Researcher: A helix-borne tyrosine sits amid the site that this 84-residue helical minibinder is modelled to cover on glutathione S-transferase GstA, from Enterobacteriaceae.

The target sequence is: MRSWRRKLQYIDESLQDKQWLNGHRFTIADGYLFTVLRWAYAVKLNMEGYRHIEAWMKHIAARPSVAAALEAEGLK

The starting binder is: SEAERLIRLFRIIADLAANLEPFLKDPKGVATLKRLLRTAGVDVLKEGTAKQRRIARRHVKNIDRAKDAEDIDRAFDQVIEDLR

Modelled complex:
Amino acid sequence: MRSWRRKLQYIDESLQDKQWLNGHRFTIADGYLFTVLRWAYAVKLNMEGYRHIEAWMKHIAARPSVAAALEAEGLK
Amino acid sequence: SEAERLIRLFRIIADLAANLEPFLKDPKGVATLKRLLRTAGVDVLKEGTAKQRRIARRHVKNIDRAKDAEDIDRAFDQVIEDLR
Repeated sequence: MRSWRRKLQYIDESLQDKQWLNGHRFTIADGYLFTVLRWAYAVKLNMEGYRHIEAWMKHIAARPSVAAALEAEGLK
Repeated sequence: SEAERLIRLFRIIADLAANLEPFLKDPKGVATLKRLLRTAGVDVLKEGTAKQRRIARRHVKNIDRAKDAEDIDRAFDQVIEDLR
């Protein structure tokens, strides 16, 4: 788990001035990370202090396609 | 390069996912994973560059065929290979 936090810090810092992981373009990487991190939140891993990740999660969840998929799965 | 940066990101994501392996063996977890991954792939088909759309087409096909976490891991590895 210790390397997990270092990886999250790297991602959080890389998102500071970006809408998506690759900058201005949504890619498959965004989909994978979003899905993985939803599971991390679900198992109550400590995600405090990663404010750019938090904002990025909200941006992805707000995509109409993703919001529809979350609703279909009974998720919010 | 962009490809090298994306490959690095995918490897980091893979390492993060490995720490959640017990939840990926839950069939409900696999179904949710497939839906969200497929959704993201379809978005890339609409919005991506020609290269990203090509990668996304194979990825969506592999996700649709996936039956378990091992299949999803193989689909993920294929995306990394396609970026090379």

How do they meet?

Modeller: Every structure and outcome here comes from computation, not measurement. That tyrosine, the target's Tyr32, touches binder Ile13, Leu37, His59 and Phe76. The binder's first and third helices supply most of the interface, mixing hydrophobic packing with polar contacts.

Researcher: The first trial makes two changes to the binder, L6F and L37F. How does it stack up against the start on binding?

Modeller: Far behind, by prediction. Binder Leu6, in the first helix, rests on target Asn22, and binder Leu37, in the third, on target Tyr32. The variant cannot be placed reliably on the target. The larger rings may crowd the interface, but neither can be blamed alone. The start remains the running best.

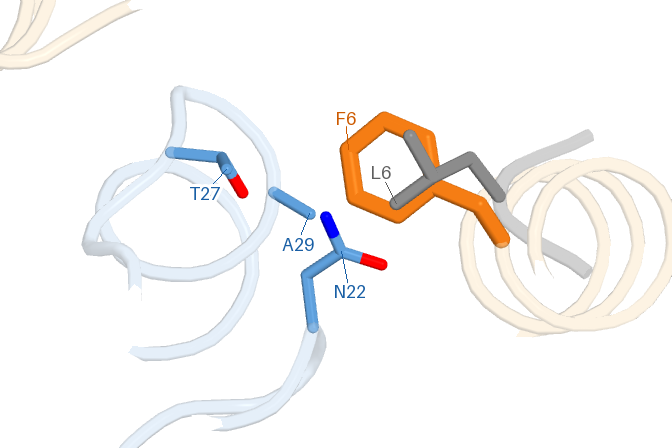
L6F is shown near target Asn22, Thr27 and Ala29, with the old side chain gray, the new one orange and target residues blue. The close-ups each come from a single predicted structure, whose polar contacts are dashed; the description keeps to bonds found in a majority of the models.

Researcher: Does Q52E retain, exceed or fall short of the running best's binding?

Modeller: It is predicted to retain it. In the binder's fourth helix, Gln52 only grazes target Thr27, whereas glutamate forms a salt bridge with target Arg25. Binder Glu47 loses its backbone hydrogen bond to that arginine, perhaps cancelling the gain. The change is not kept.

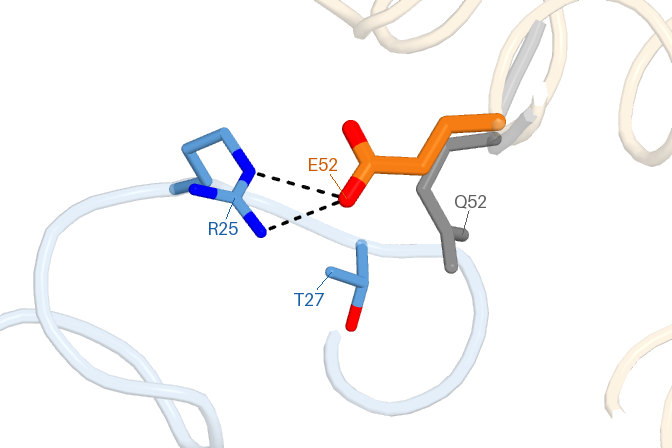
Q52E is shown with target Arg25 and Thr27.

Researcher: How do L16D and L24P together alter the interaction?

Modeller: The predicted interaction is greatly diminished. Leu16, in the binder's first helix, nestles against target Trp4, Lys7 and Leu8, while Leu24, in its second, brushes target Trp39. No dependable arrangement emerges for the variant. Burying a charge and putting proline in a helix could each be costly, and both changes are dropped.

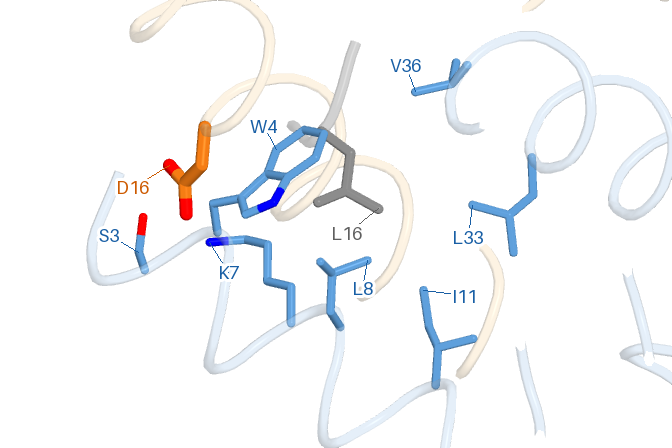
L16D is shown with the variant laid onto the earlier design's pose, near target Trp4, Lys7 and Leu8.

Researcher: Would you expect F10R to loosen the binder's hold?

Modeller: No, the modelled hold is about the same. Phe10, in the binder's first helix, lies against target Ile28 and Ala29, while arginine finds no lasting partner. Binder Leu6 shifts to target Ala29 and binder Ile13 to target Val36, which may compensate. Phenylalanine stays.

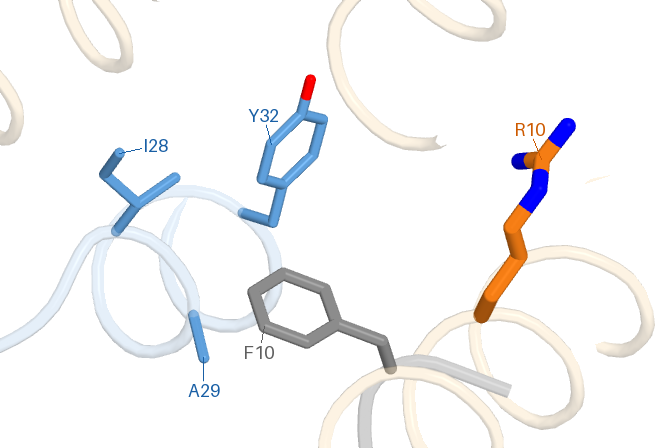
F10R is shown with target Ile28, Ala29 and Tyr32.

Researcher: Would you expect L16G with E47V to destabilise the complex?

Modeller: Yes, it is predicted to be severely destabilised, with no trustworthy placement of the binder. Glycine removes the side chain that meets target Trp4, Lys7 and Leu8, and favours helices poorly. Valine cannot reproduce the salt bridge from Glu47, in the binder's third helix, to target Arg63. Neither is kept. Losing binder Leu16 again accompanies a large setback, which suggests it matters without isolating it.

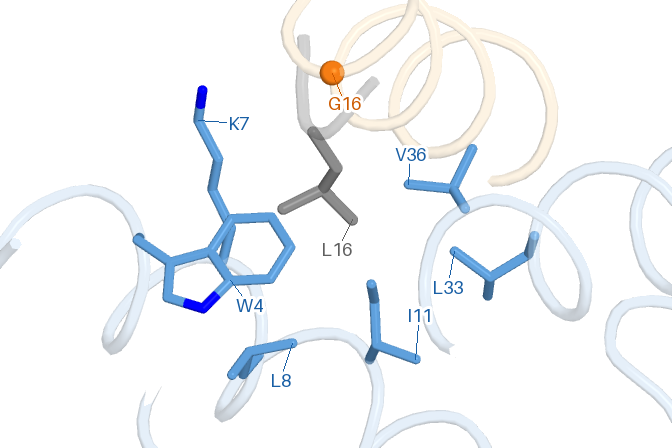
L16G is shown with target Trp4, Lys7, Leu8 and Ile11.

Researcher: What do you predict for complex formation with N19K and F23W?

Modeller: It is predicted to be essentially unaffected. At binder position 19, in the first helix, lysine leans on target Trp4 as asparagine does. In the second helix, tryptophan covers target Trp39 and Val43 as phenylalanine does. The larger side chains reach the same partners, and neither is carried forward.

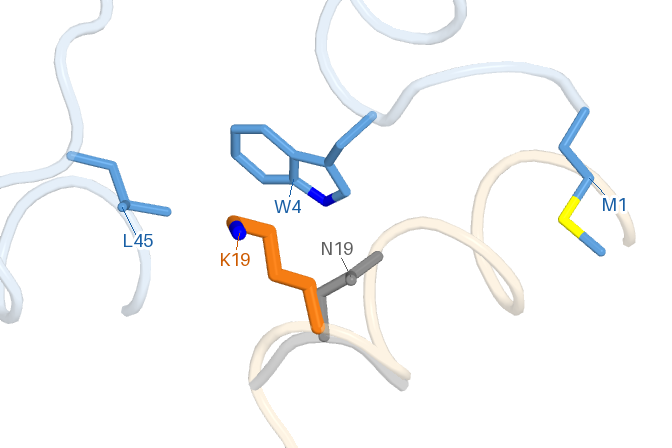
N19K is shown with target Met1, Trp4 and Leu45.

Researcher: How does L6Q compare with the running best on binding?

Modeller: Roughly level, as computed. Glutamine sits against target Asn22 just as leucine does, so this polar neighbour seems not to need a hydrophobic partner. The start is still the running best.

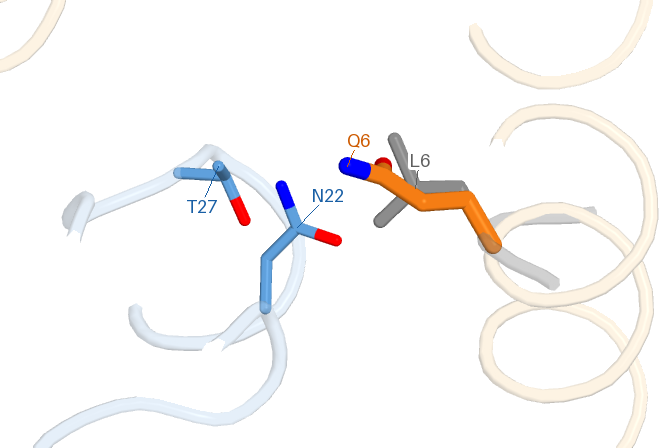
L6Q is shown with target Asn22 and Thr27.

Researcher: Does L36M retain, exceed or fall short of that binding?

Modeller: It is predicted to exceed it. Leu36, in the binder's third helix, touches target Phe34, Thr35 and Leu70. Methionine keeps Thr35 and Leu70, and binder Leu33 now reaches target Tyr32. A flexible, unbranched side chain may let the helix settle more comfortably. L36M joins the running best.

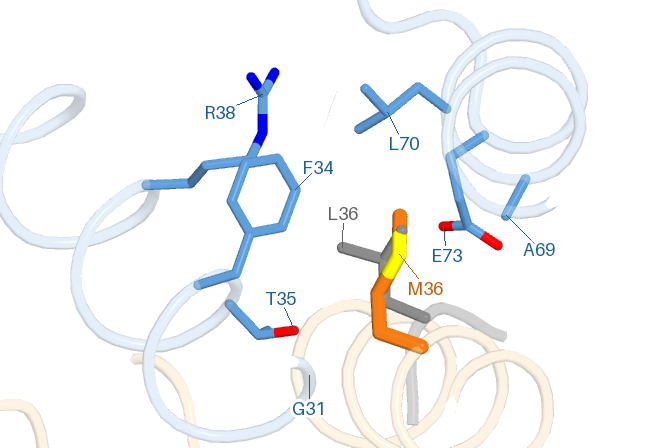
L36M is shown with target Phe34, Thr35 and Leu70.

Researcher: How does N19M alter the interaction?

Modeller: It leaves the predicted interaction much as it is. Methionine takes over asparagine's contact with target Trp4, and binder Ala17 comes against target Tyr32. Extra hydrophobicity here brings no apparent benefit, so asparagine stays.

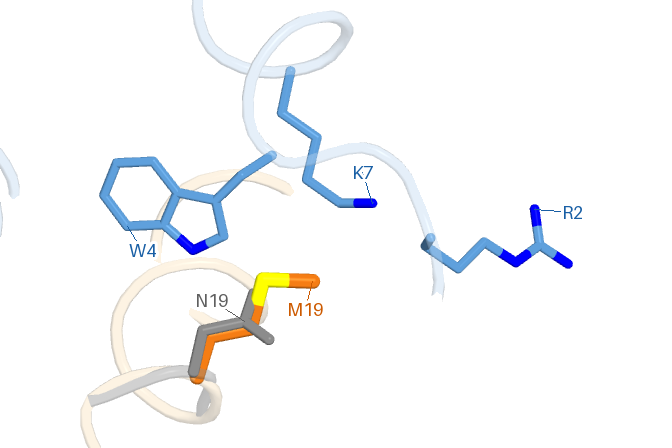
N19M is shown with target Arg2, Trp4 and Lys7.

Researcher: Would L24M loosen the hold?

Modeller: No, the expected hold is unchanged. In the running best, binder Leu24 rests on target Trp39, and methionine does likewise. Either nonpolar chain seems to suit that ring, and leucine remains.

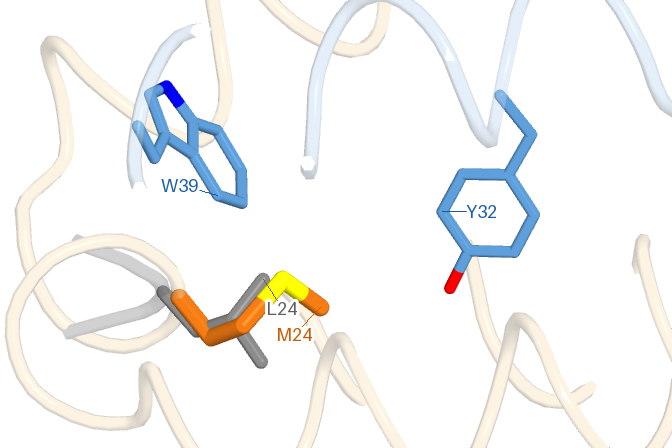
L24M is shown with target Tyr32 and Trp39.

Researcher: Would T39A destabilise the complex?

Modeller: No, predicted stability stays about the same. Thr39, in the binder's third helix, meets target Ser65, Val66 and Ala69, while alanine reaches only Ser65. Binder Asp43 gains packing against target Arg63, possibly offsetting the loss. The change is set aside.

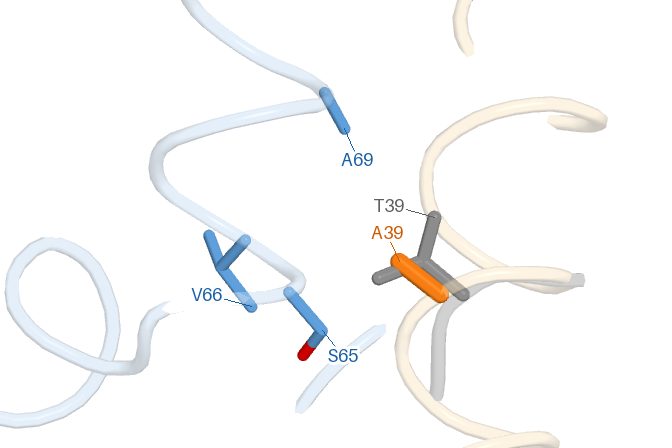
T39A is shown with target Ser65, Val66 and Ala69.

Researcher: What is the outlook for complex formation with L6M and L20F?

Modeller: It is predicted to be favoured. Binder Met6 keeps leucine's contacts with target Asn22 and Thr27. In the loop after the binder's first helix, Leu20 touches target Val36, Trp39 and Ala40, and phenylalanine extends that reach to Trp4 and Leu45. Binder Arg5 also gains a hydrogen bond to the backbone of target Leu21. The ring plausibly fills this hydrophobic patch better, but the credit belongs to the pair. Both enter the running best.

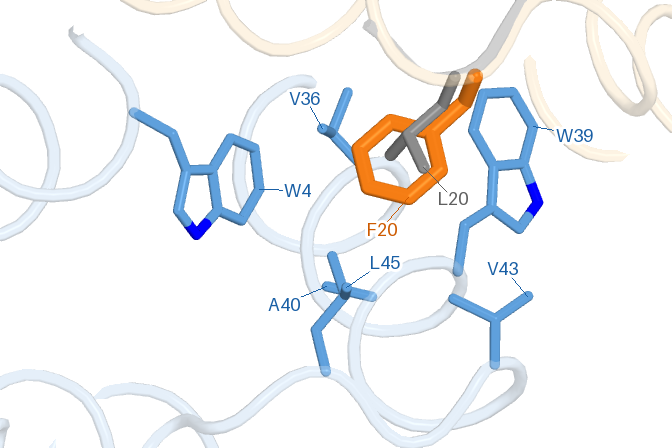
L20F is shown with target Trp4, Val36, Trp39, Ala40 and Leu45.

Researcher: How does F76I stack up against the running best?

Modeller: Ahead of it in predicted binding. Phe76, in the binder's fifth helix, contacts target Tyr32, and so does isoleucine. Binder Met6 loses touch with target Thr27, and binder Val44 with target Phe26, so the contacts do not explain the gain. A smaller side chain may fit more easily beside the tyrosine. F76I is carried forward.

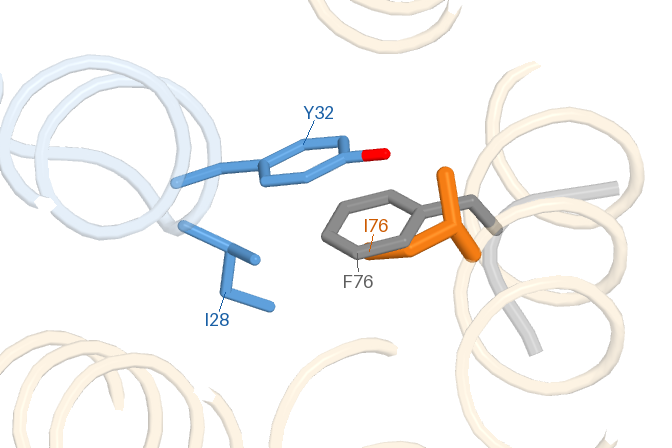
F76I is shown with target Ile28 and Tyr32.

Researcher: Does E2H retain, exceed or fall short of the running best's binding?

Modeller: It retains it, by prediction. At the start of the binder's first helix, histidine touches and hydrogen-bonds to target Asn22 as glutamate does, so the negative charge appears dispensable. Binder Arg5 moves its hydrogen bond from target Asn22 to the backbone of target Ser14. Glutamate stays.

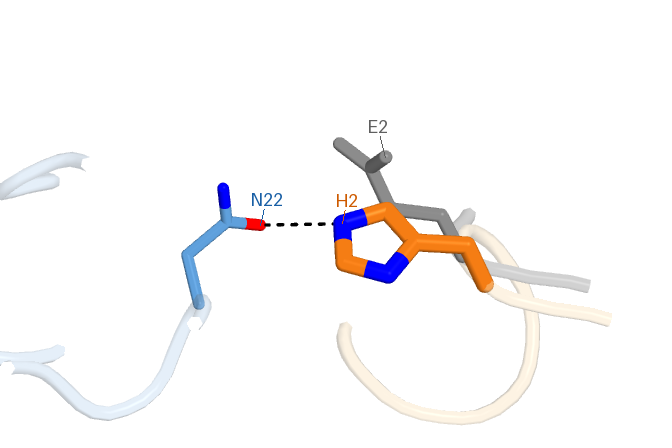
E2H is shown with target Asn22.

Researcher: How does G29L alter the interaction?

Modeller: The computed interaction is essentially unaltered. Gly29, in the binder's third helix, only skims target Trp39, and leucine hardly engages it either. The added bulk seems to find nothing to fill, and is not kept.

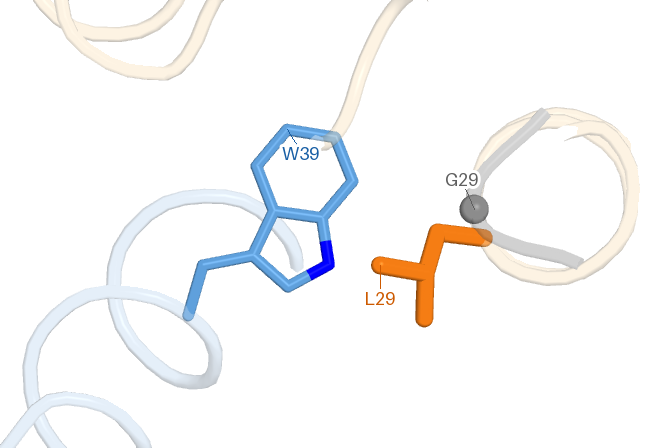
G29L is shown with target Trp39.

Researcher: Would you expect F23R with M36V to loosen the hold?

Modeller: No, the predicted hold is about the same. At binder position 23, arginine keeps phenylalanine's contact with target Trp39 but loses Val43. At position 36, valine touches target Gly31 instead of Thr35, Ala69 and Leu70, while binder Thr32 picks up target Leu75. Arginine can lie against aromatic rings, which may help, though the separate effects are unknown. Neither change is adopted.

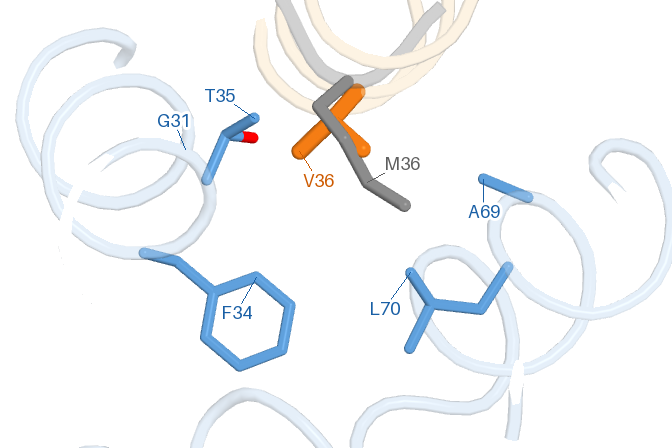
M36V is shown with target Gly31, Thr35, Ala69 and Leu70.

Researcher: Which design comes out best overall?

Modeller: The one carrying L6M, L20F, L36M and F76I. Its predicted binding is far better than the start's, and its interface is modelled with confidence.

Its sequence is: SEAERMIRLFRIIADLAANFEPFLKDPKGVATLKRMLRTAGVDVLKEGTAKQRRIARRHVKNIDRAKDAEDIDRAIDQVIEDLR

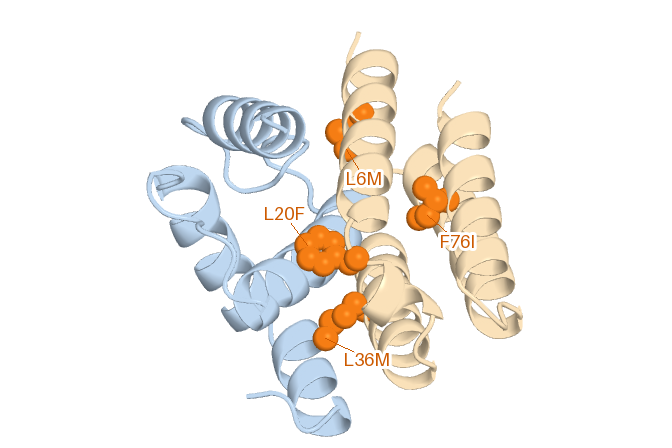
The whole final complex is shown with the target pale blue, the binder pale orange and side chains that differ from the start as orange spheres.

Researcher: What does this target want from a binder?

Modeller: The predictions favour a well-fitted hydrophobic face. Target Tyr32 is surrounded by binder residues including Ile13, Leu33, Leu37 and position 76, where isoleucine does better than phenylalanine. Binder Leu16 covers target Trp4 and Lys7. Methionine beats leucine at binder position 36, against target Thr35 and Leu70, although valine is tolerated alongside F23R. An aromatic ring at binder position 20, over target Val36, Trp39 and Leu45, is favoured in company with binder Met6.

Around that face, the modelled complex pairs binder Asp43 and Glu47 with target Arg63, and binder Arg35 with target Glu73, though no trial isolates these salt bridges. Binder positions 2, 6, 10, 19, 24, 29, 39 and 52 each accept a lone change with little predicted effect.

The predictions argue against phenylalanines at both binder positions 6 and 37, and against replacing binder Leu16 with aspartate alongside L24P or with glycine alongside E47V. Since these changes come in pairs, the cautious reading is to keep leucine at binder positions 16 and 37, preserve the salt bridges and keep proline out of helix interiors.